# Which side chains suit a nanobody against the *Myroides marinus* DUF4840 protein?

The target is a DUF4840 domain-containing protein from *Myroides marinus*, and the binder is a 122-residue nanobody.

Target sequence: MNKVIRTKSFMLLFSLVGISFASCSSDDNSNMPVNEPVTLEEINGAYTGKAKIGQGNVVNEVNAAFLVKENVLSFEEFPIKEIVGSVIEDKSKVDETVAKIGKVEYKIDFKATLNNTKTAVIFDFTPKALELNVPEGEAVKKVVANVVAPVQGAFVKQGISVLSFQVDVDKVTVDGTEKGEFVKIKYVFHPFAKKSK

Starting nanobody: QVQLQESGGGLVQAGGSLRLSCAASGNIFSNYDVGWYRQAPGKEREFVAGITNTLVPLYADSVKGRFTISRDNAKNTVYLQMNSLKPEDTAVYYCAVLRSIFLRFFDDYLYWGQGTQVTVSS

Here is the predicted structure of the unmutated complex.
Amino acid sequence: MNKVIRTKSFMLLFSLVGISFASCSSDDNSNMPVNEPVTLEEINGAYTGKAKIGQGNVVNEVNAAFLVKENVLSFEEFPIKEIVGSVIEDKSKVDETVAKIGKVEYKIDFKATLNNTKTAVIFDFTPKALELNVPEGEAVKKVVANVVAPVQGAFVKQGISVLSFQVDVDKVTVDGTEKGEFVKIKYVFHPFAKKSK
Amino acid sequence: QVQLQESGGGLVQAGGSLRLSCAASGNIFSNYDVGWYRQAPGKEREFVAGITNTLVPLYADSVKGRFTISRDNAKNTVYLQMNSLKPEDTAVYYCAVLRSIFLRFFDDYLYWGQGTQVTVSS
């Protein structure tokens, strides 16, 4: 058993699919890797991975997890550092402020469909605004982050099951007023592996 | 080096159709994702449609249901069929080869095309 090959295939997945052993063992009539057949029910479960979060030319990585169940993708702890950093005046207080807010749950409704070959599940997300109460000094700011899904998500299986998707925060309002010159935050969850239990 | 060449752009009236092509000079598409991006004057370049190296098409919300991406491996070409065009679709359209459509803002583009102008008149 070669764990290094599986690890390298997983670490080399910059696309939705890894290198298939079927591609290596075929008569080479196709150089394209293939996804395994999937069902809609297979999307349900717990997922873990590293989120890449970009704002302007800054990129951060965080470990994250979410649950997929009953057409809802749920975070128990959604990453809020970049939202907080966009709305507080004293940028040295971002980590302290995130800690004061604590864990932020966030749920995203979706519609899922099989592709024509039944080798991927395609996600159309309908994210709702994310609302936060952000303390700064003696005040508490009511922050509303507008969340959009700029591209469909996908679930595929090639040895392991992975889910990939993106959401963006494209504007924020603070106490009912849209923040000017807000720099879009891009949240990329790719790839997130389904836990086998 | 691999070169990407877009074609099929032009002027069309609203409600019309165009088919864009992206031809590669080498056999590049079998192992990589291919994306179409567009940029209007004064705006950021935005994702339009992509197709993974396992032929899974994914779309931006603004174009799904109107645009269809496909790949012809025999011709080493990716197509974007654009139907029900609107004036807001006016932009330069670029083809790109990527390690992943989801990693595009981390500068993981392997190759870019030169772009083709699409203009949709009202």

Residues are numbered sequentially along each chain shown, not by an antibody scheme. The structures and binding effects described here are plausible, but all of them are computed and none has been measured.

The nanobody met the target mainly through CDR2 and CDR3. In CDR2, Thr54 packed on the target's Pro33 and Asn35 and hydrogen-bonded to Asn35, Val56 packed on Ala120, and Leu58 packed on Ile122 and Gln152. Tyr59 packed on Gln152 and held it with backbone hydrogen bonds. Just beyond CDR2, Lys64 formed a salt bridge with the target's Asp124. In CDR3, Ser100 hydrogen-bonded to His190, and Phe102 covered Ser164, Phe165 and His190. Arg104 hydrogen-bonded to Gln166, Phe105 lay on Lys186 and Val188, and Phe106 lay on Lys52 and Val59. The site is therefore mixed: greasy patches sit beside polar and charged groups.

Each mutant below was built on the current lead, which at the outset was the starting nanobody.

## 1. L58H/F102I/F106V

This mutant combined one CDR2 replacement with two in CDR3, and together they were predicted to be highly damaging. The starting design remained the lead. Leu58 had packed on the target's Ile122 and Gln152, Phe102 on Ser164, Phe165 and His190, and Phe106 on Lys52 and Val59. With His58, Ile102 and Val106, the model could not settle on a reliable way for the nanobody to dock. A likely reason is the loss of greasy and aromatic surface at three contact points, but the mutant cannot say which replacement mattered most.

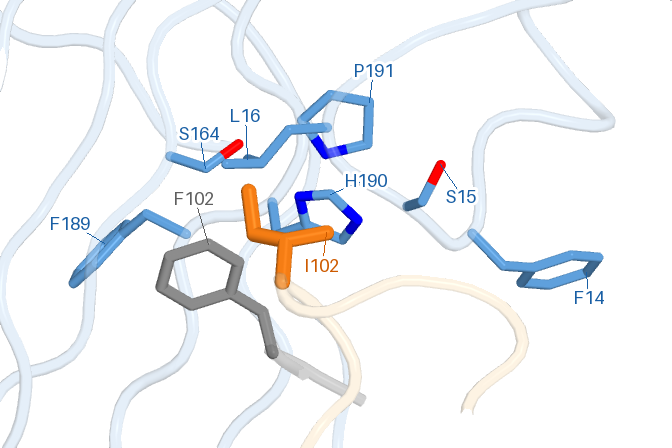
F102I, with the old side chain in gray, the new one in orange and target residues in blue, including Phe14, Ser164 and His190, laid onto the earlier design's pose. In every panel, a dashed line is a polar contact in that particular model; a bond that most other predictions lack is treated as absent in the text.

## 2. Y59K

Replacing Tyr59, at the end of CDR2, with lysine was predicted to be tolerated, with no real change in binding. The lead stayed as it was. Tyr59 had packed its ring on the target's Gln152 while its backbone hydrogen-bonded to the same residue. Lys59 gave up the packing but kept the backbone hydrogen bonds. The pose shifted a little, and the nanobody's Asp61 gained a backbone hydrogen bond with the target's Pro150. The preserved backbone contacts probably explain why losing the ring cost so little.

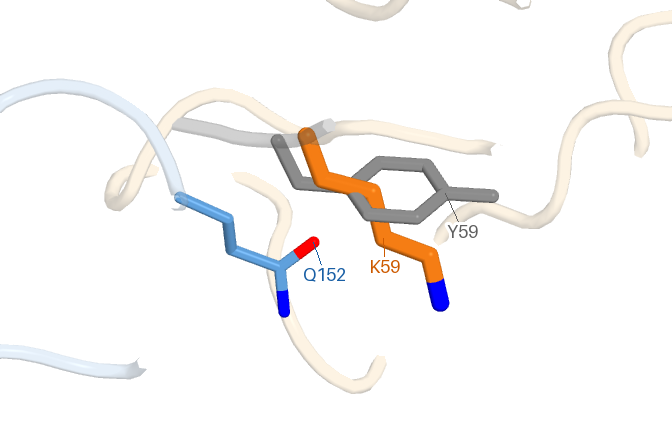
Y59K beside the target's Gln152.

## 3. I101L

Ile101 lies in CDR3, between Ser100 and Phe102. Its replacement by leucine was far less likely to bind, by the model, so the lead was kept. Neither side chain had a steady contact with the target, although the pose shifted. Isoleucine and leucine are equally greasy and the same size, differing only in where they branch. The contacts do not explain so large a predicted loss; an effect on the shape of the loop is possible, but unproven.

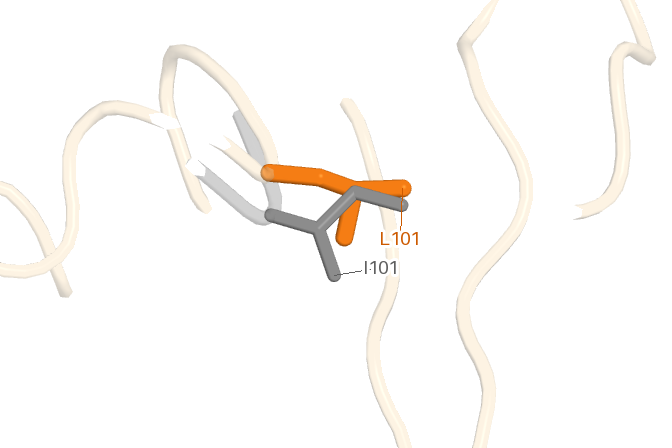
I101L, with no target residue close enough to be drawn.

## 4. L58M

Leu58 was next replaced alone, by methionine, and the mutant was predicted to bind much worse. The lead did not change. Leucine had packed on the target's Ile122 and Gln152, whereas with Met58 the model found no dependable placement. Methionine is also greasy and similar in size, so loss of hydrophobic character is not a convincing reason. Its longer, more flexible chain may have fitted less well, though the contacts cannot confirm that.

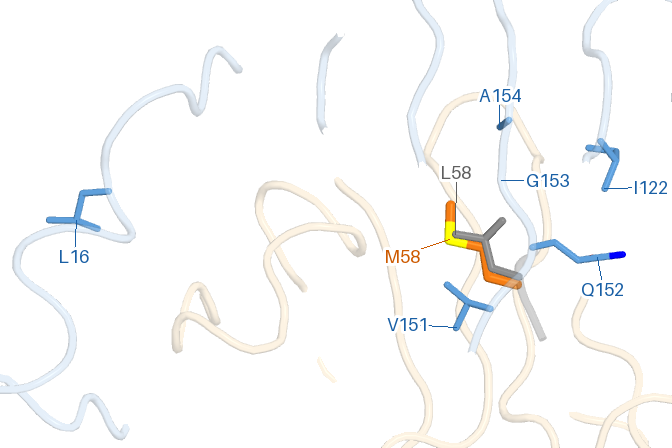
L58M among target residues including Ile122, Val151, Gln152 and Ala154.

## 5. P57A

Pro57, the CDR2 residue just before Leu58, was replaced by alanine. The change was predicted to be advantageous, and P57A became the current lead. Before and after, residue 57 only skirted the target's Ile122 and Gln152 without a firm contact. Nothing in those contacts accounts for the gain. Alanine lacks proline's rigid ring, so the loop may have settled more easily, but that is only an inference.

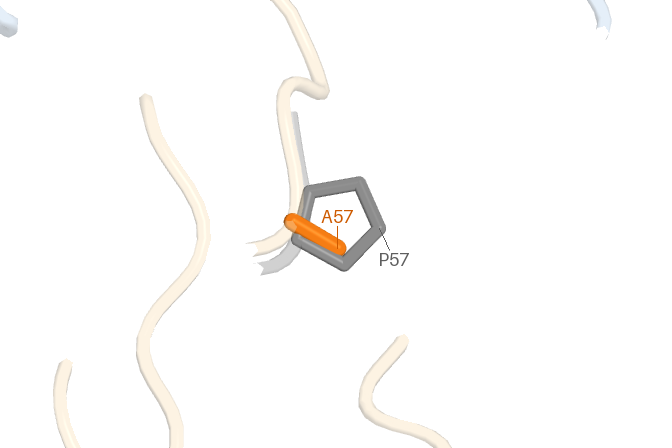
P57A, with no target residue close enough to be drawn.

## 6. R99N/F102S/F105L

These three CDR3 replacements, made on the P57A lead, were together predicted to be severely harmful. The lead was retained. Arg99 had only brushed the target's Ser15, and Asn99 only brushed Leu12. Phe102 had covered Leu16, Ser164, Phe165 and His190; Ser102 kept His190 alone, adding a hydrogen bond to it. Phe105 had packed on Gly54, Val59, Lys186 and Val188, while Leu105 touched Lys52 instead. The pose shifted as well. The large loss of aromatic packing probably outweighed one new polar contact, but the three effects cannot be separated.

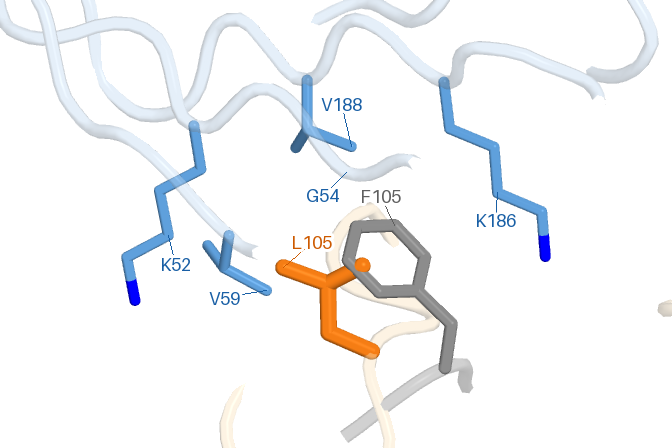
F105L near the target's Lys52, Gly54, Val59, Lys186 and Val188.

## 7. L58F

With phenylalanine in place of Leu58, the mutant was much less likely to bind, by the model, and P57A stayed in the lead. In that lead, Leu58 packed on the target's Ile122, Gln152 and Ala154. With Phe58, the model no longer gave a trustworthy docking arrangement. Phenylalanine is just as greasy but bulkier, so a lack of room for the ring is a reasonable inference.

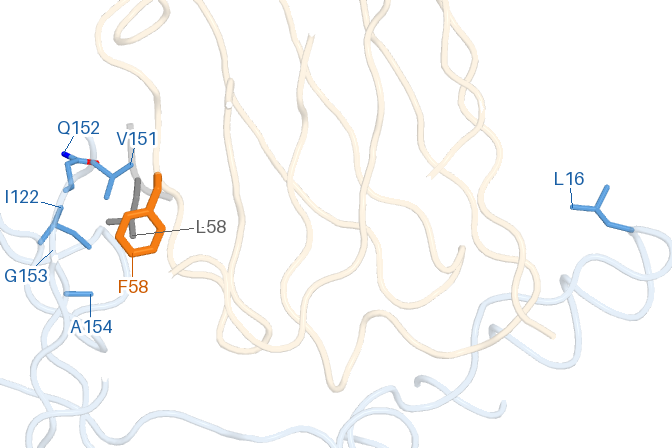
L58F among target residues including Ile122, Val151, Gln152 and Ala154.

## 8. N53T/S100F/F106Y

This mutant changed Asn53 in CDR2 and Ser100 and Phe106 in CDR3. The set was predicted to be strongly damaging, and the lead was unchanged. Asn53 had been only loosely near the target's Ser15 and Pro33. Ser100 had hydrogen-bonded to His190, and Phe106 had packed on Lys52 and Val59. None of the three new side chains could be placed reliably. Phenylalanine cannot make the side-chain hydrogen bond that serine can, which may have contributed, but the replacements were not tested apart.

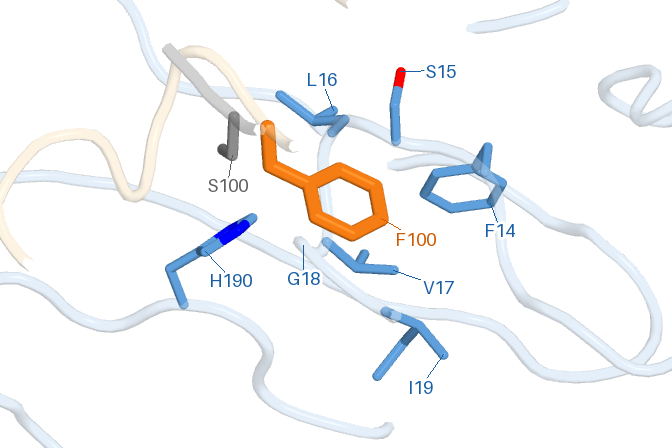
S100F near target residues including Phe14, Ser15, Leu16 and His190, laid onto the earlier design's pose.

## 9. N31I/L58I/S100D

One replacement fell in each CDR here, and the combination was predicted to be harmless, binding about as well as the lead. P57A was kept. Asn31 had packed on the target's Phe21, a contact Ile31 lost. Leu58 had touched Ile122, Gln152 and Ala154, while Ile58 packed on Val151. Asp100 kept Ser100's hydrogen bond to His190 and also packed on that residue. As the pose shifted, Phe102 lost Phe165, and Phe105 exchanged Val59 for Gln166. Gains and losses may have roughly cancelled, though no single replacement can be scored from this mutant.

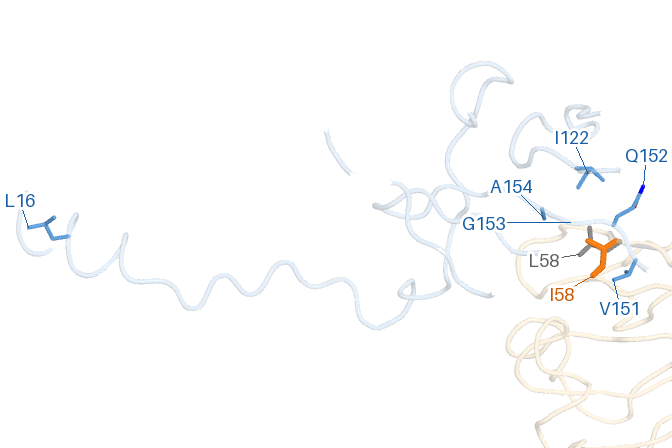
L58I among target residues including Ile122, Val151, Gln152 and Ala154.

## 10. L58Y

Tyrosine at position 58 was predicted to be highly damaging, so the lead did not move. Leu58's packing on the target's Ile122, Gln152 and Ala154 gave way to a pose the model could not support. Tyrosine brings a large ring and a polar hydroxyl to a spot that had held a compact greasy side chain. Its size is the likelier problem, by inference.

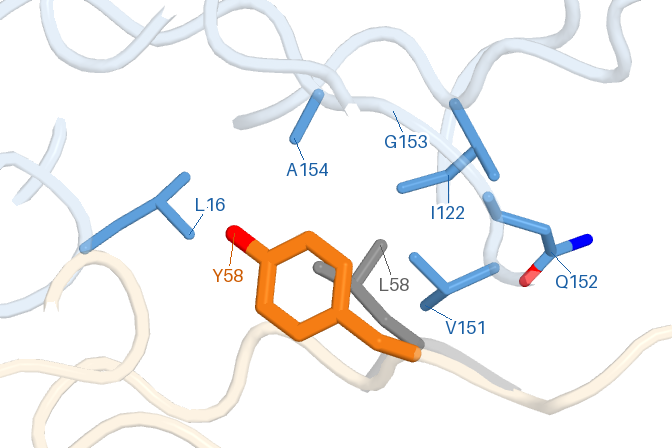
L58Y among target residues including Ile122, Val151, Gln152 and Ala154, laid onto the earlier design's pose.

## 11. Y59P

Proline in place of Tyr59 was predicted to bind far worse, and P57A remained the lead. Tyr59's backbone had hydrogen-bonded to the target's Gln152; Pro59 lost those bonds and merely grazed the residue. The shift in pose spread further. Phe47 lost Val151, Leu58 lost Ile122, and Phe105 gave up Val59 while gaining Gln166. Proline has no backbone N–H and stiffens the chain, which probably explains the broken pairing.

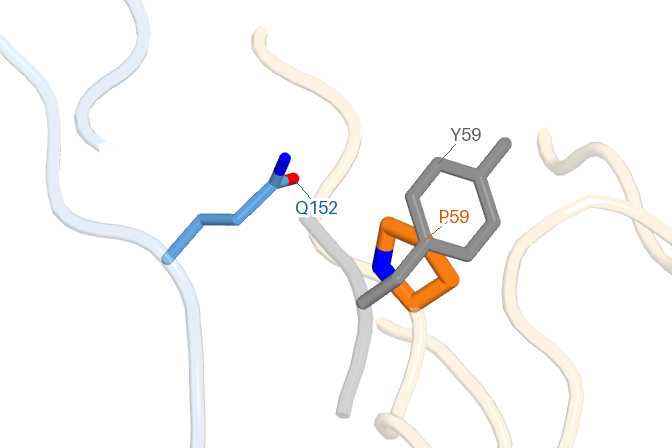
Y59P beside the target's Gln152.

## 12. N53R/S100D/F105P

This mutant joined one CDR2 replacement to two in CDR3. Together they were predicted to be helpful, and the combination became the current lead, with P57A still in place. Arg53 stayed only loosely near the target's Ser15. Asp100 kept the hydrogen bond to His190, packed on it, and added a side-chain hydrogen bond to the backbone of Ser15. Phe105 had packed on Gly54, Val59, Lys186 and Val188; Pro105 kept only marginal contact with Gln166, Lys186 and Val188. The new polar contacts of Asp100 may have offset that lost packing, but the gain belongs to the set, not to any one member.

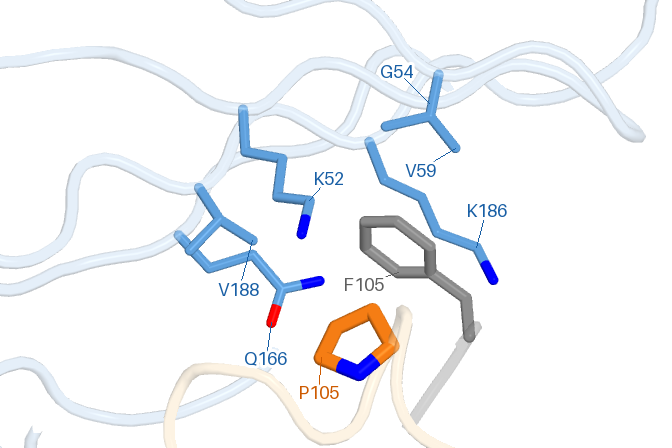
F105P near target residues including Gly54, Val59, Lys186 and Val188.

## 13. Y109A

Tyr109, near the end of CDR3, was replaced by alanine. The mutant was more likely to bind, by the model, and took over as the current lead. Tyr109 had hovered near the target's Ile5, Arg6 and Thr7 without packing firmly, and Ala109 made no steady contact at all. Elsewhere, the nanobody's Phe102 gained packing on Gly153. A large side chain with so little to hold was probably cheap to remove, although that alone does not explain an improvement.

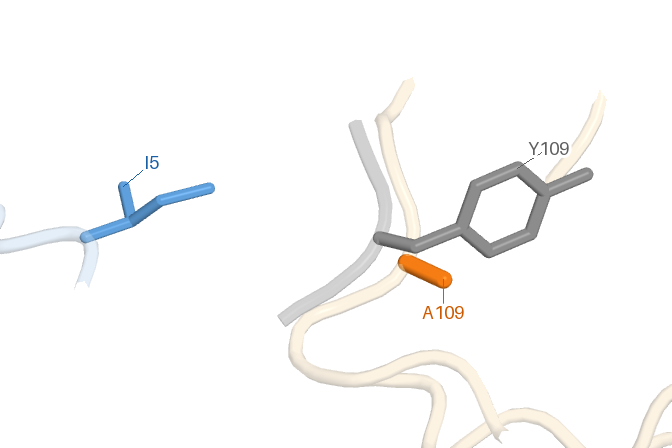
Y109A near the target's Ile5.

## 14. Y32K/Y59L/F102L

Replacements in CDR1, CDR2 and CDR3 were combined here, and the mutant was predicted to be far worse than the lead, which was kept. Residue 32 had no steady target contact as tyrosine or lysine. Leu59 lost both the packing and the backbone hydrogen bonds that Tyr59 had made with Gln152. Phe102 had covered Gly153, Ser164, Phe165 and His190; Leu102 instead packed on Val188, with its backbone hydrogen-bonded to Lys186. The whole pose was different. Losing two anchoring regions at once fits the result, but their shares remain unknown.

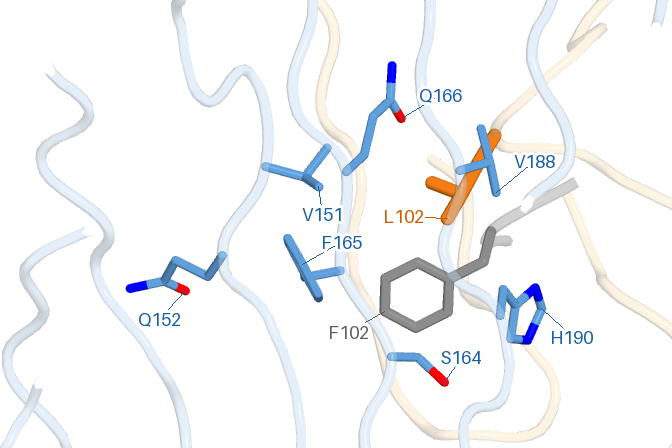
F102L near target residues including Ser164, Phe165, Val188 and His190.

## 15. F102N

Phe102 was then replaced alone, by asparagine. The mutant was predicted to be tolerated, roughly level with the lead, which stayed in place. The phenylalanine ring had covered Gly153, Ser164, Phe165 and His190, and Asn102 kept only His190. The pose shifted, and Pro105 gained packing on the target's Val188. Keeping His190 and gaining Val188 may have softened the loss, so the ring was not indispensable in this background.

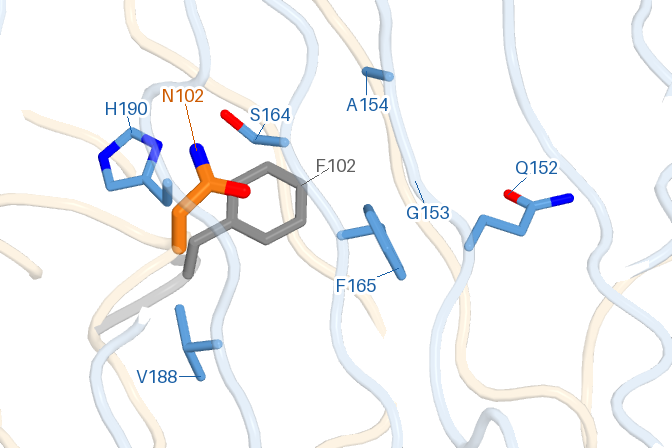
F102N near target residues including Gly153, Ser164, Phe165 and His190.

## 16. R99Y

Tyrosine in place of Arg99, early in CDR3, was predicted to be harmless but no improvement. The lead was unchanged. Arg99 had made no steady contact with the target, whereas Tyr99 packed on Arg6 and Met11. An aromatic ring can pack readily against such side chains, yet the added contacts brought no predicted benefit. They may simply be too peripheral to matter.

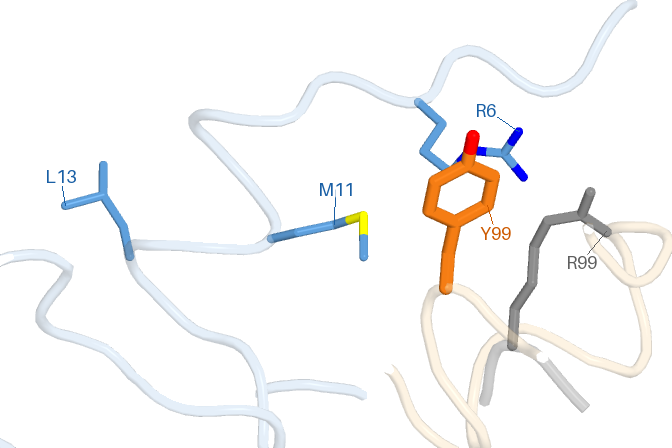
R99Y near the target's Arg6, Met11 and Leu13.

## 17. L58V

Valine at position 58 was predicted to be tolerated, with binding about equal to the lead's, so the lead was kept. Leu58 had packed on the target's Gln152; Val58 packed on both Val151 and Gln152. The pose shifted, and Phe102 gained Ala154 but lost Phe165. Valine is small and greasy, which plausibly suits this spot.

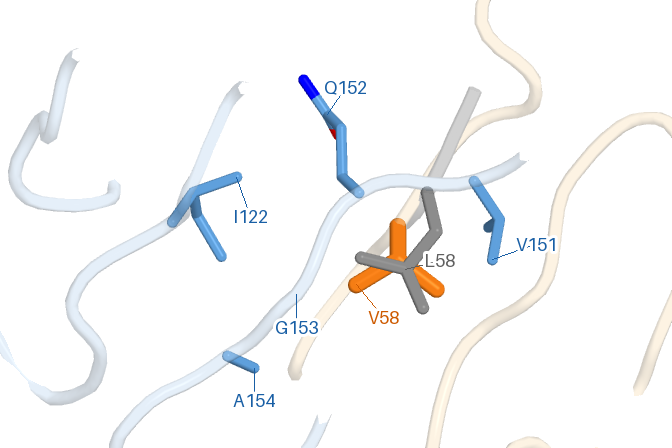
L58V near the target's Ile122, Val151, Gln152 and Ala154.

## The overall best

The best design was the Y109A lead, carrying N53R, P57A, S100D, F105P and Y109A. It was predicted to bind far better than the starting nanobody, and the model was confident in its interface.

Final nanobody: QVQLQESGGGLVQAGGSLRLSCAASGNIFSNYDVGWYRQAPGKEREFVAGITRTLVALYADSVKGRFTISRDNAKNTVYLQMNSLKPEDTAVYYCAVLRDIFLRPFDDALYWGQGTQVTVSS

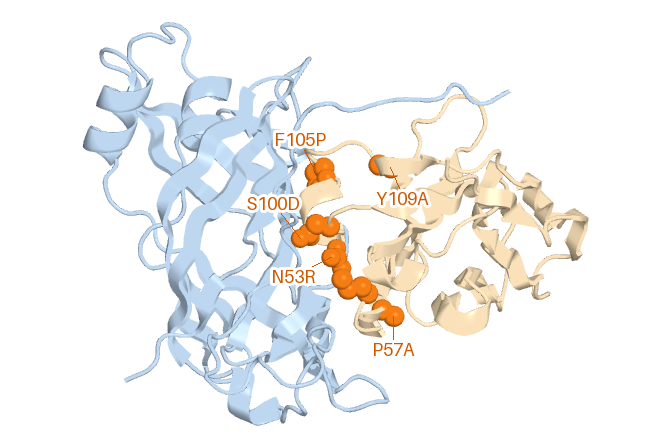
The whole final complex, with the target in pale blue, the nanobody in pale orange and the side chains that differ from the start as orange spheres.

## What this target wants from a binder

The predictions favor a compact, greasy side chain at position 58, facing the target's Ile122, Val151 and Gln152. Leucine and valine both served, and isoleucine was tolerated in a combination. Phenylalanine, tyrosine and methionine are best avoided there, although methionine's failure remains unexplained.

At position 59, the backbone hydrogen bonds to Gln152 appear to matter more than the ring. Lysine kept them and was tolerated; proline lost them and was not. Leucine also lost them, but in a mutant with other changes.

Near His190, a small polar or acidic side chain at position 100 looks suitable. Aspartate appeared in one neutral and one improved combination, so its own contribution is likely but unproven. Phenylalanine there failed only in company. At position 102, phenylalanine gives broad packing, yet asparagine alone was tolerated, so the failures of combinations containing isoleucine, serine or leucine should not be blamed on that position alone.

Phe106 is worth keeping for its packing around Lys52 and Val59, with the caution that its replacements were tested only in failing combinations. Thr54, Val56 and Lys64 kept their contacts with Asn35, Ala120 and Asp124 in the final design, but were never varied; keeping a positive charge opposite Asp124 is sensible chemistry, not a tested result.

Finally, the predictions favor alanine at positions 57 and 109, where the original side chains held the target only loosely. Residues without contacts still deserve care: changing Ile101 to leucine was predicted to be very costly, even though it touched nothing.